User: The target is a DUF5678 domain-containing protein from an Acidobacteriota bacterium: MSAEQKTRLAAELDYYAAHKREWLKEHCEKYVVIQDDNVLGFYASFEAAFRAGVGAFGVGRDFLVQQVLEHEPVYFVY

The starting binder is a nanobody: QVKLQESGGGLVQPGESLTLSCAVSVRVSSLYFLGWYRQAPGKQREMVASITSGGSTDYLDSVKGRFTVSRDNTKNTVKLQMNSLKPEDTAIYYCNAVEKYGNYFGAYWGQGTQVTVSS

A model of the two together, with the target as the first chain:
Amino acid sequence: MSAEQKTRLAAELDYYAAHKREWLKEHCEKYVVIQDDNVLGFYASFEAAFRAGVGAFGVGRDFLVQQVLEHEPVYFVY
Amino acid sequence: QVKLQESGGGLVQPGESLTLSCAVSVRVSSLYFLGWYRQAPGKQREMVASITSGGSTDYLDSVKGRFTVSRDNTKNTVKLQMNSLKPEDTAIYYCNAVEKYGNYFGAYWGQGTQVTVSS
Repeated sequence: MSAEQKTRLAAELDYYAAHKREWLKEHCEKYVVIQDDNVLGFYASFEAAFRAGVGAFGVGRDFLVQQVLEHEPVYFVY
Repeated sequence: QVKLQESGGGLVQPGESLTLSCAVSVRVSSLYFLGWYRQAPGKQREMVASITSGGSTDYLDSVKGRFTVSRDNTKNTVKLQMNSLKPEDTAIYYCNAVEKYGNYFGAYWGQGTQVTVSS
């Protein structure tokens, strides 16, 4: 992950990392939507999660959608 | 960090055209998708147009045939060509980008540009 990505969503990524173990118990493979320390919910697909985030936070607010996985996939280098 | 900046908004007469541009701080070809949303006061926000990394586009039904989204990998921009503008197109238009790294999807927004079509 590049330094640019960490700057805008660093708090959300830290929140995910801190809660991932707990979330794996009942939300494995679901998509969690996070802004700051606000967890909107867990969704069955990226499309559902993204739509919910836009609906809840409105246009113009950054947010994280992350699939809850025990082992993170290899990150792409850009 | 992903930074997005919209430009090209303004006041126009019905039937006129505008081109919105979104400058992106990362390569547009590396983004999961890019899009344009709009919101008028007191109305629900709506997705106007989107374009994927593979070049597939999608449009709101009411703008099909009038609006065209495109990306310019050389200038690192996403554009929205808006033809045959109508008063109902009046809104703030926001550029949106989604990055994907493995199971991480970051959704990022610009600050918006106002488009006003006089009635």

How does it sit on the target?

Expert: Its CDR3 runs along a target strand, with binder A107, F105 and N103 making backbone hydrogen bonds to target F63, V65 and Q67. Binder Y32 and F33 in CDR1 and V98 in CDR3 cover the helix bearing target F46 and F50, while framework residues Y37, R45 and W109 meet target V54 and V59. Numbering is sequential along each chain, not an antibody scheme. All structures and binding effects here are computed predictions, not experimental findings.

User: Would S30H in CDR1 with F105M in CDR3 disrupt binding?

Expert: Yes, predicted binding is severely disrupted. Binder S30 has no steady contact, whereas F105 lies against target Y31, F46 and V65. The variant cannot be placed reliably on the target. Losing the ring is a plausible cause, though the mutations are not separated.

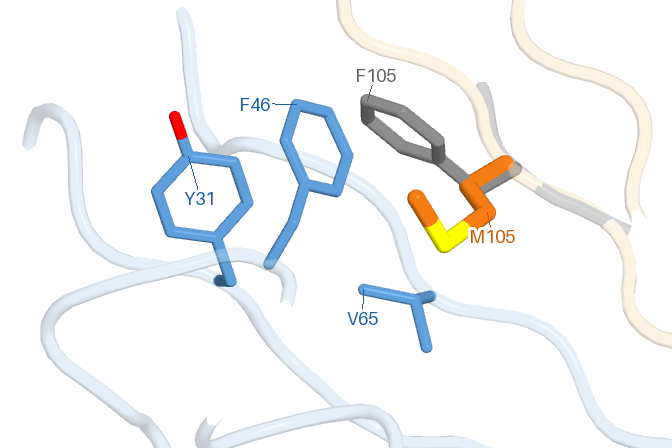
F105M near target Y31, F46 and V65, with the old side chain gray, the new one orange and target residues blue. Throughout, dashed lines are the polar contacts of just the one model drawn; the text goes by what most predictions agree on, which may be fewer bonds.

User: Which way does F105R alone shift affinity?

Expert: Sharply downward in the prediction, again without a dependable pose. This isolates binder position 105, and suggests that a charged, flexible side chain cannot replace phenylalanine in that hydrophobic patch.

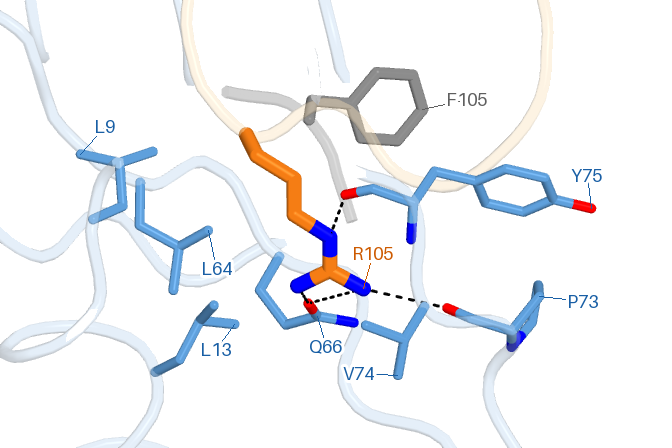
F105R, shown with target L13, L64, Q66 and Y75.

User: Does G102V with F105T, both in CDR3, sacrifice binding strength?

Expert: Yes, predicted strength falls heavily, and the binding arrangement is uncertain. Binder G102 only grazes target P73 and F76. Threonine is probably too small and polar to replace F105, but the valine may also contribute.

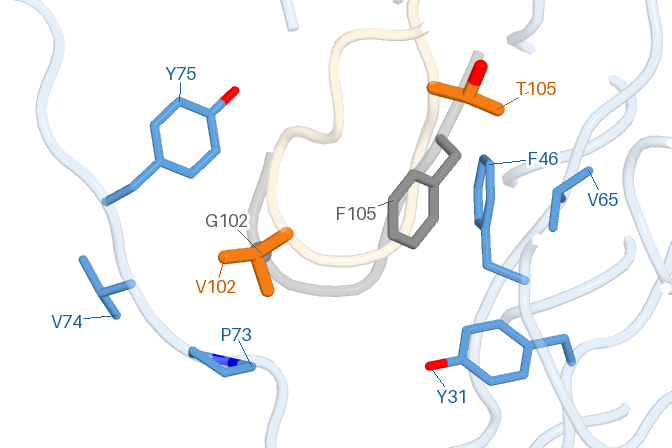
F105T and G102V, with target Y31, F46, V65 and P73.

User: True or false: relative to the parent, the best design so far, Y104F would favor binding.

Expert: False; predicted binding is about the same. The CDR3 ring stays against target L13 and L64 while losing L9, so the hydroxyl seems dispensable. The starting design remains the parent.

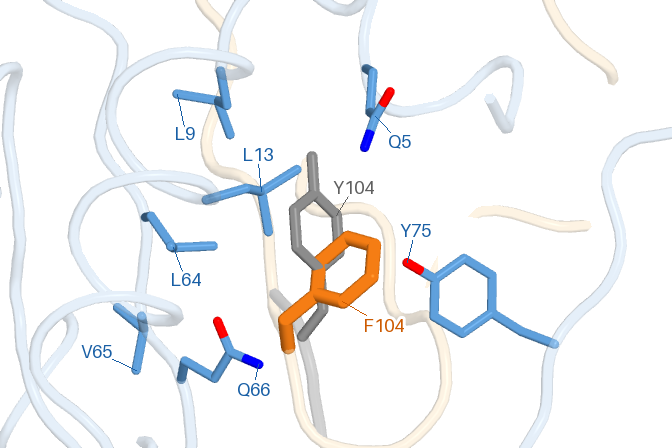
Y104F beside target L9, L13 and L64.

User: Would Y104R with Y108L, also in CDR3, disrupt binding?

Expert: No, the pair is predicted to enhance it and becomes the parent. Binder R104 keeps target L13 and exchanges L9 and L64 for Q66, while L108 retains the tyrosine's contacts with target R8, L9 and D62. Binder V2 and E99 also gain contacts with target E4 and Q5. Arginine may suit this partly polar spot, but neither mutation can take sole credit.

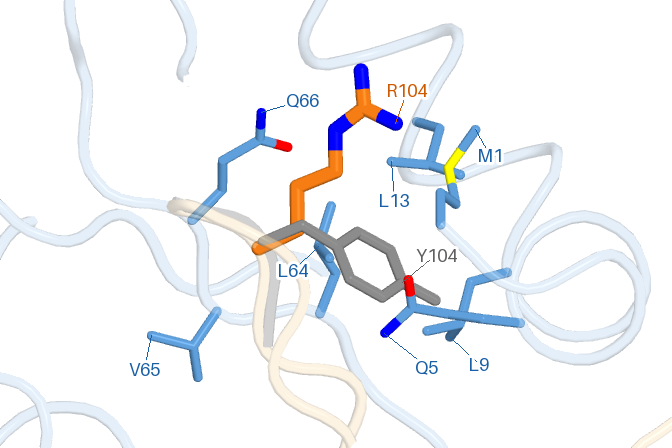
Y104R among target L9, L13, L64 and Q66.

User: Where does affinity go with the CDR3 mutations Y101W and N103V?

Expert: Downward, the model predicts. Binder W101 leaves target Y75 and hydrogen-bonds to Q5. Binder V103 keeps the backbone pairing with target Q67 but loses asparagine's side-chain hydrogen bonds to E72 and the Q67 backbone, which may explain the drop.

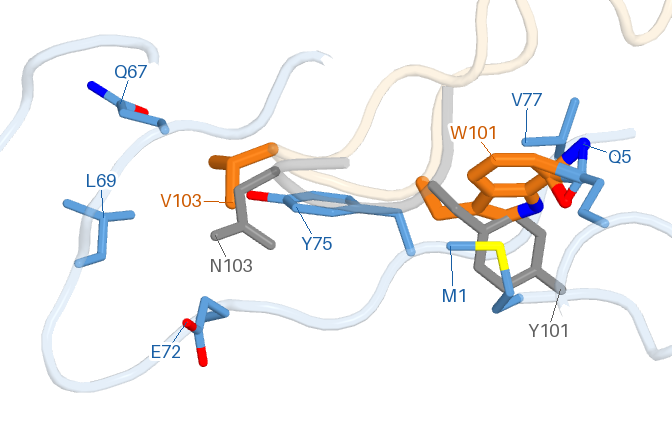
N103V and Y101W, with target Q5, Q67, E72 and Y75.

User: Does Y101S with A107Y cost binding strength?

Expert: Yes, the predicted cost is large. Binder S101 loses target M1 and scarcely reaches Y75. Binder Y107 adds target V54 to alanine's contacts with F50 and F63, but binder F105 loses target Y31 and the new V2 and E99 contacts disappear. The larger ring may displace CDR3.

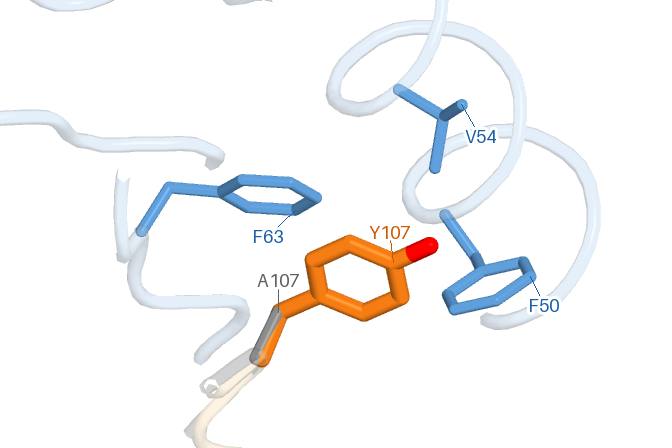
A107Y beside target F50, V54 and F63.

User: True or false: F33R in CDR1 would favor binding over the parent.

Expert: True, by prediction, and it is carried forward. Binder F33 rests against target F50, whereas R33 forms a salt bridge with E47. Pairing with the acid beside the hydrophobic patch appears to be worth more than the ring's packing.

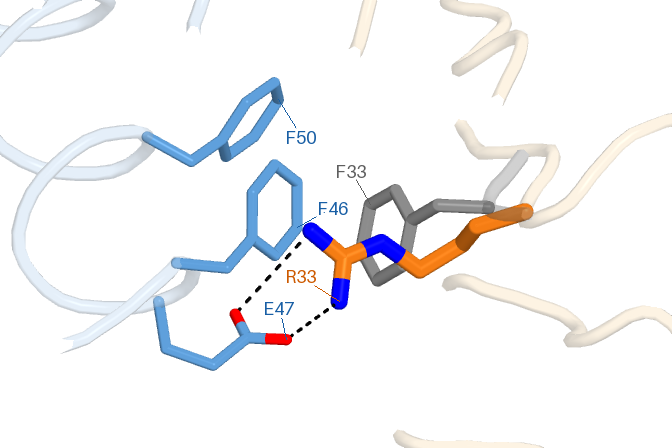
F33R with target F46, E47 and F50.

User: Would R104L with G106P disrupt binding?

Expert: Yes, predicted binding weakens. Binder L104 touches more of the target, including M1 and L64, but loses the hydrogen bond R104 makes to Y75 in this parent. Binder P106 settles against target L9 and L64, though proline may strain a stretch that pairs backbone to backbone.

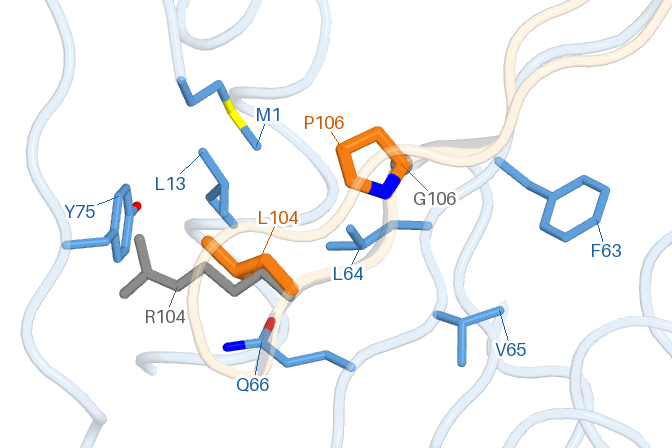
R104L and G106P, with target L13, L64, Q66 and Y75.

User: Which direction does affinity take with N96W and R104V?

Expert: Steeply downward, as modelled. At the base of CDR3, binder W96 presses on target F50, which asparagine only brushes. Binder V104 loses the hydrogen bond to target Y75, and binder Q1 and V2 let go of target R8. The added bulk may shift the nanobody, but either mutation could be responsible.

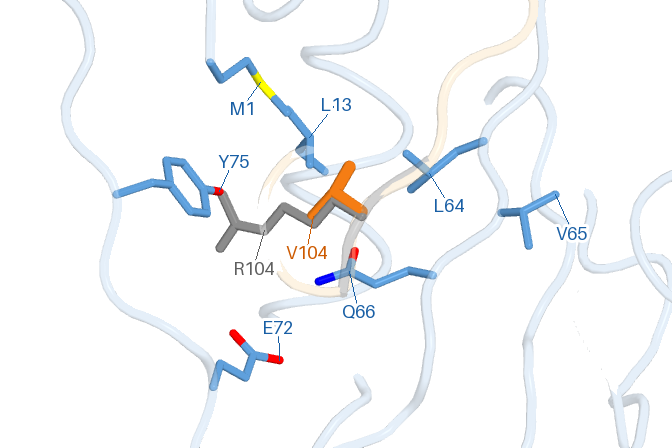
R104V near target M1, L13, Q66 and Y75.

User: Does K100Q with Y101K sacrifice strength?

Expert: No, predicted strength improves, making this the new parent. Binder position 100 has no steady contact before or after, and K101 lies against target Y75 as the tyrosine does. The framework even loses a little packing, so the contacts do not explain the gain.

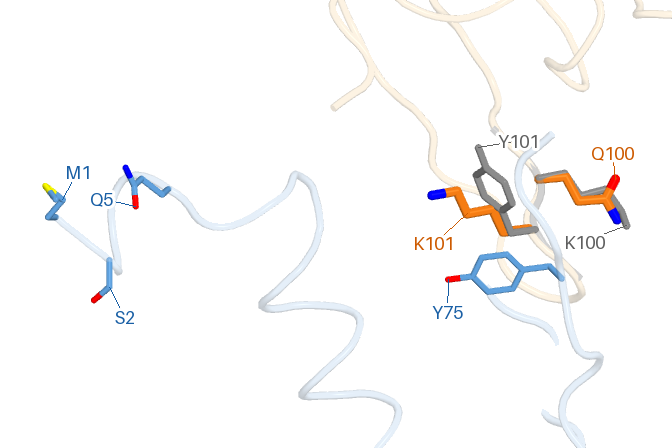
Y101K and K100Q, with target M1, Q5 and Y75.

User: True or false: G102I would favor binding.

Expert: False; it is predicted to disfavor binding. Binder I102 packs against target P73 and Y75, which glycine only skims. Since the added contact does not help, the loop may need glycine's backbone freedom.

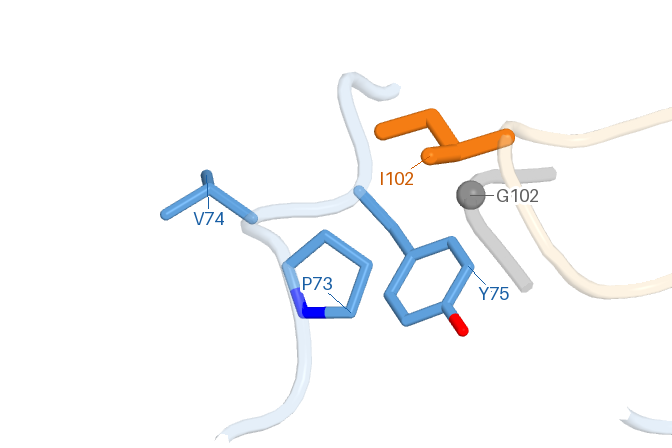
G102I beside target P73, V74 and Y75.

User: Would R33A with F105Y disrupt binding?

Expert: Yes, binding is expected to weaken. Binder A33 loses the salt bridge to target E47, while Y105 keeps phenylalanine's contacts with target F46 and V65. The missing charge pair is the visible loss, though a hydroxyl in that hydrophobic patch could also hurt.

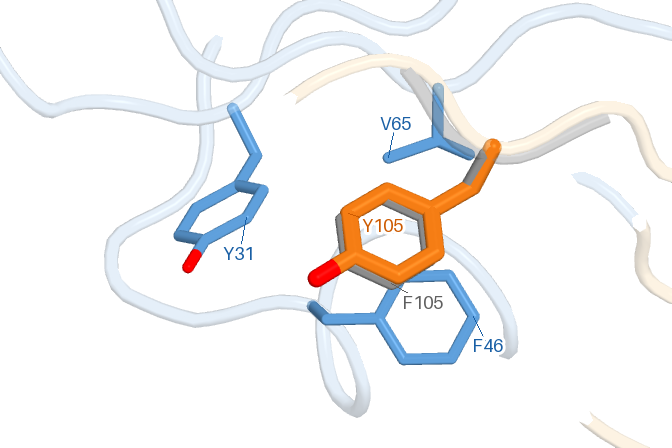
F105Y with target Y31, F46 and V65.

User: How does K101Q with F105I shift affinity?

Expert: Far downward, in the prediction. Binder Q101 nearly loses target Y75. Binder I105 still touches target F46 and V65 and adds Y31, so contacts alone explain little of the fall. A branched side chain may fit less well than a flat ring.

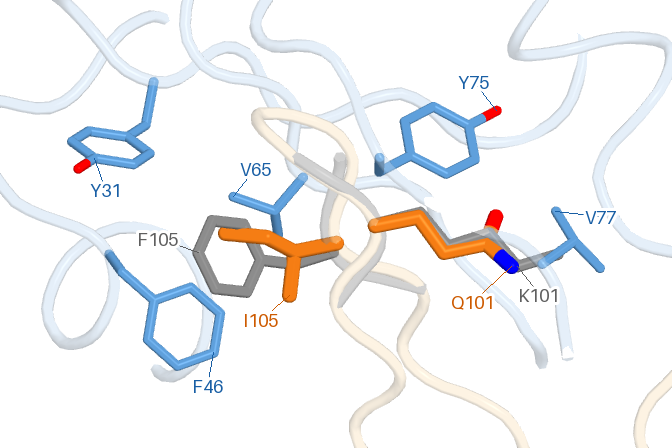
F105I and K101Q, with target Y31, F46, V65 and Y75.

User: Does N103R with A107F give up binding strength?

Expert: Yes, a great deal of predicted strength. Binder R103 loses the hydrogen bond to target E72. Binder F107 spreads onto target F46 and V65, while binder V98 loses target F46 and F50, and binder Y37 loses F50. As with tyrosine, a ring at 107 seems to crowd its neighbors.

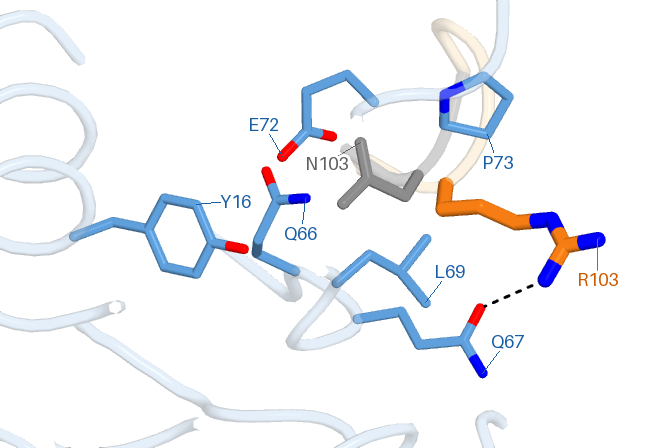
N103R near target Q67, L69, E72 and P73.

User: True or false: G102Y with R104Y would favor binding.

Expert: False; the model has it disfavoring binding. Binder Y102 reaches target L69, E72 and P73 and hydrogen-bonds to the H71 backbone. Binder Y104 regains target L9 and L64 but gives up Q66. Replacing the glycine, undoing the arginine, or both may outweigh the new contacts.

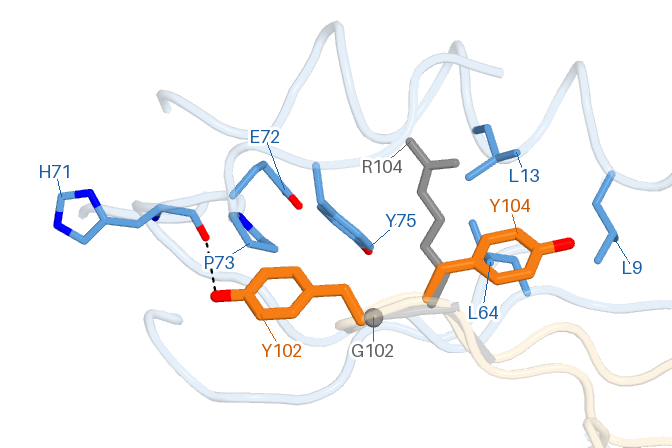
R104Y and G102Y, with target L9, L13, L64, H71 and P73.

User: Would Y32L with V98W disrupt binding?

Expert: Yes, the predicted disruption is large. Binder L32 all but loses target F46. Binder W98 extends beyond target F46 and F50 to F63 and V65, but the R33 salt bridge breaks and binder Y37 loses target F50. Tryptophan may be wedging this face apart.

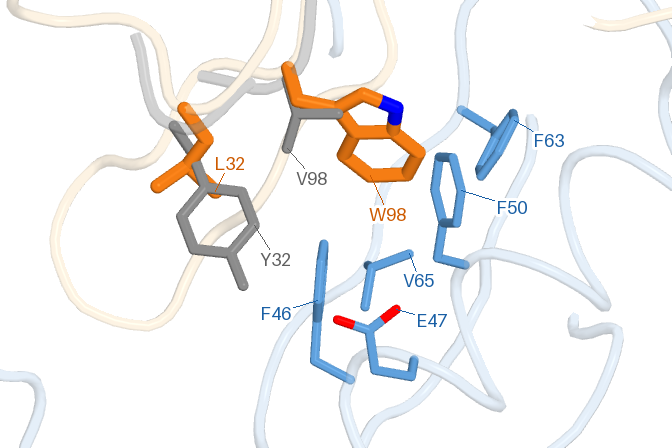
V98W and Y32L, with target F46, E47, F50, F63 and V65.

User: Which design comes out best overall?

Expert: The one carrying F33R, K100Q, Y101K, Y104R and Y108L, which is predicted to bind far better than the start, with a confidently modelled interface: QVKLQESGGGLVQPGESLTLSCAVSVRVSSLYRLGWYRQAPGKQREMVASITSGGSTDYLDSVKGRFTVSRDNTKNTVKLQMNSLKPEDTAIYYCNAVEQKGNRFGALWGQGTQVTVSS

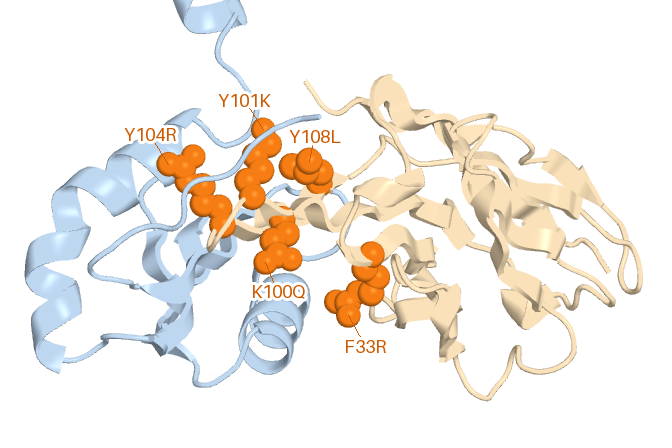
The final complex, with the target pale blue, the binder pale orange and side chains that differ from the start as orange spheres.

User: What does this target want from a binder?

Expert: The predictions favor a CDR3 whose backbone pairs with target F63, V65 and Q67, with phenylalanine at binder 105 against target F46 and V65. Around target F46 and F50, they favor small side chains at binder 96, 98 and 107 and tyrosine at 32, though those positions change only in paired mutations. Binder Y37, R45 and W109, never varied, cover the surface around target V59.

At the edges, they favor arginine at binder 33 for target E47, glycine at 102 and, less certainly, asparagine at 103 for target E72. R104 with L108, and Q100 with K101, are supported only as pairs. The things to avoid are replacing F105 and adding bulk at 96, 98, 102 or 107, where extra contacts repeatedly come with weaker predicted binding.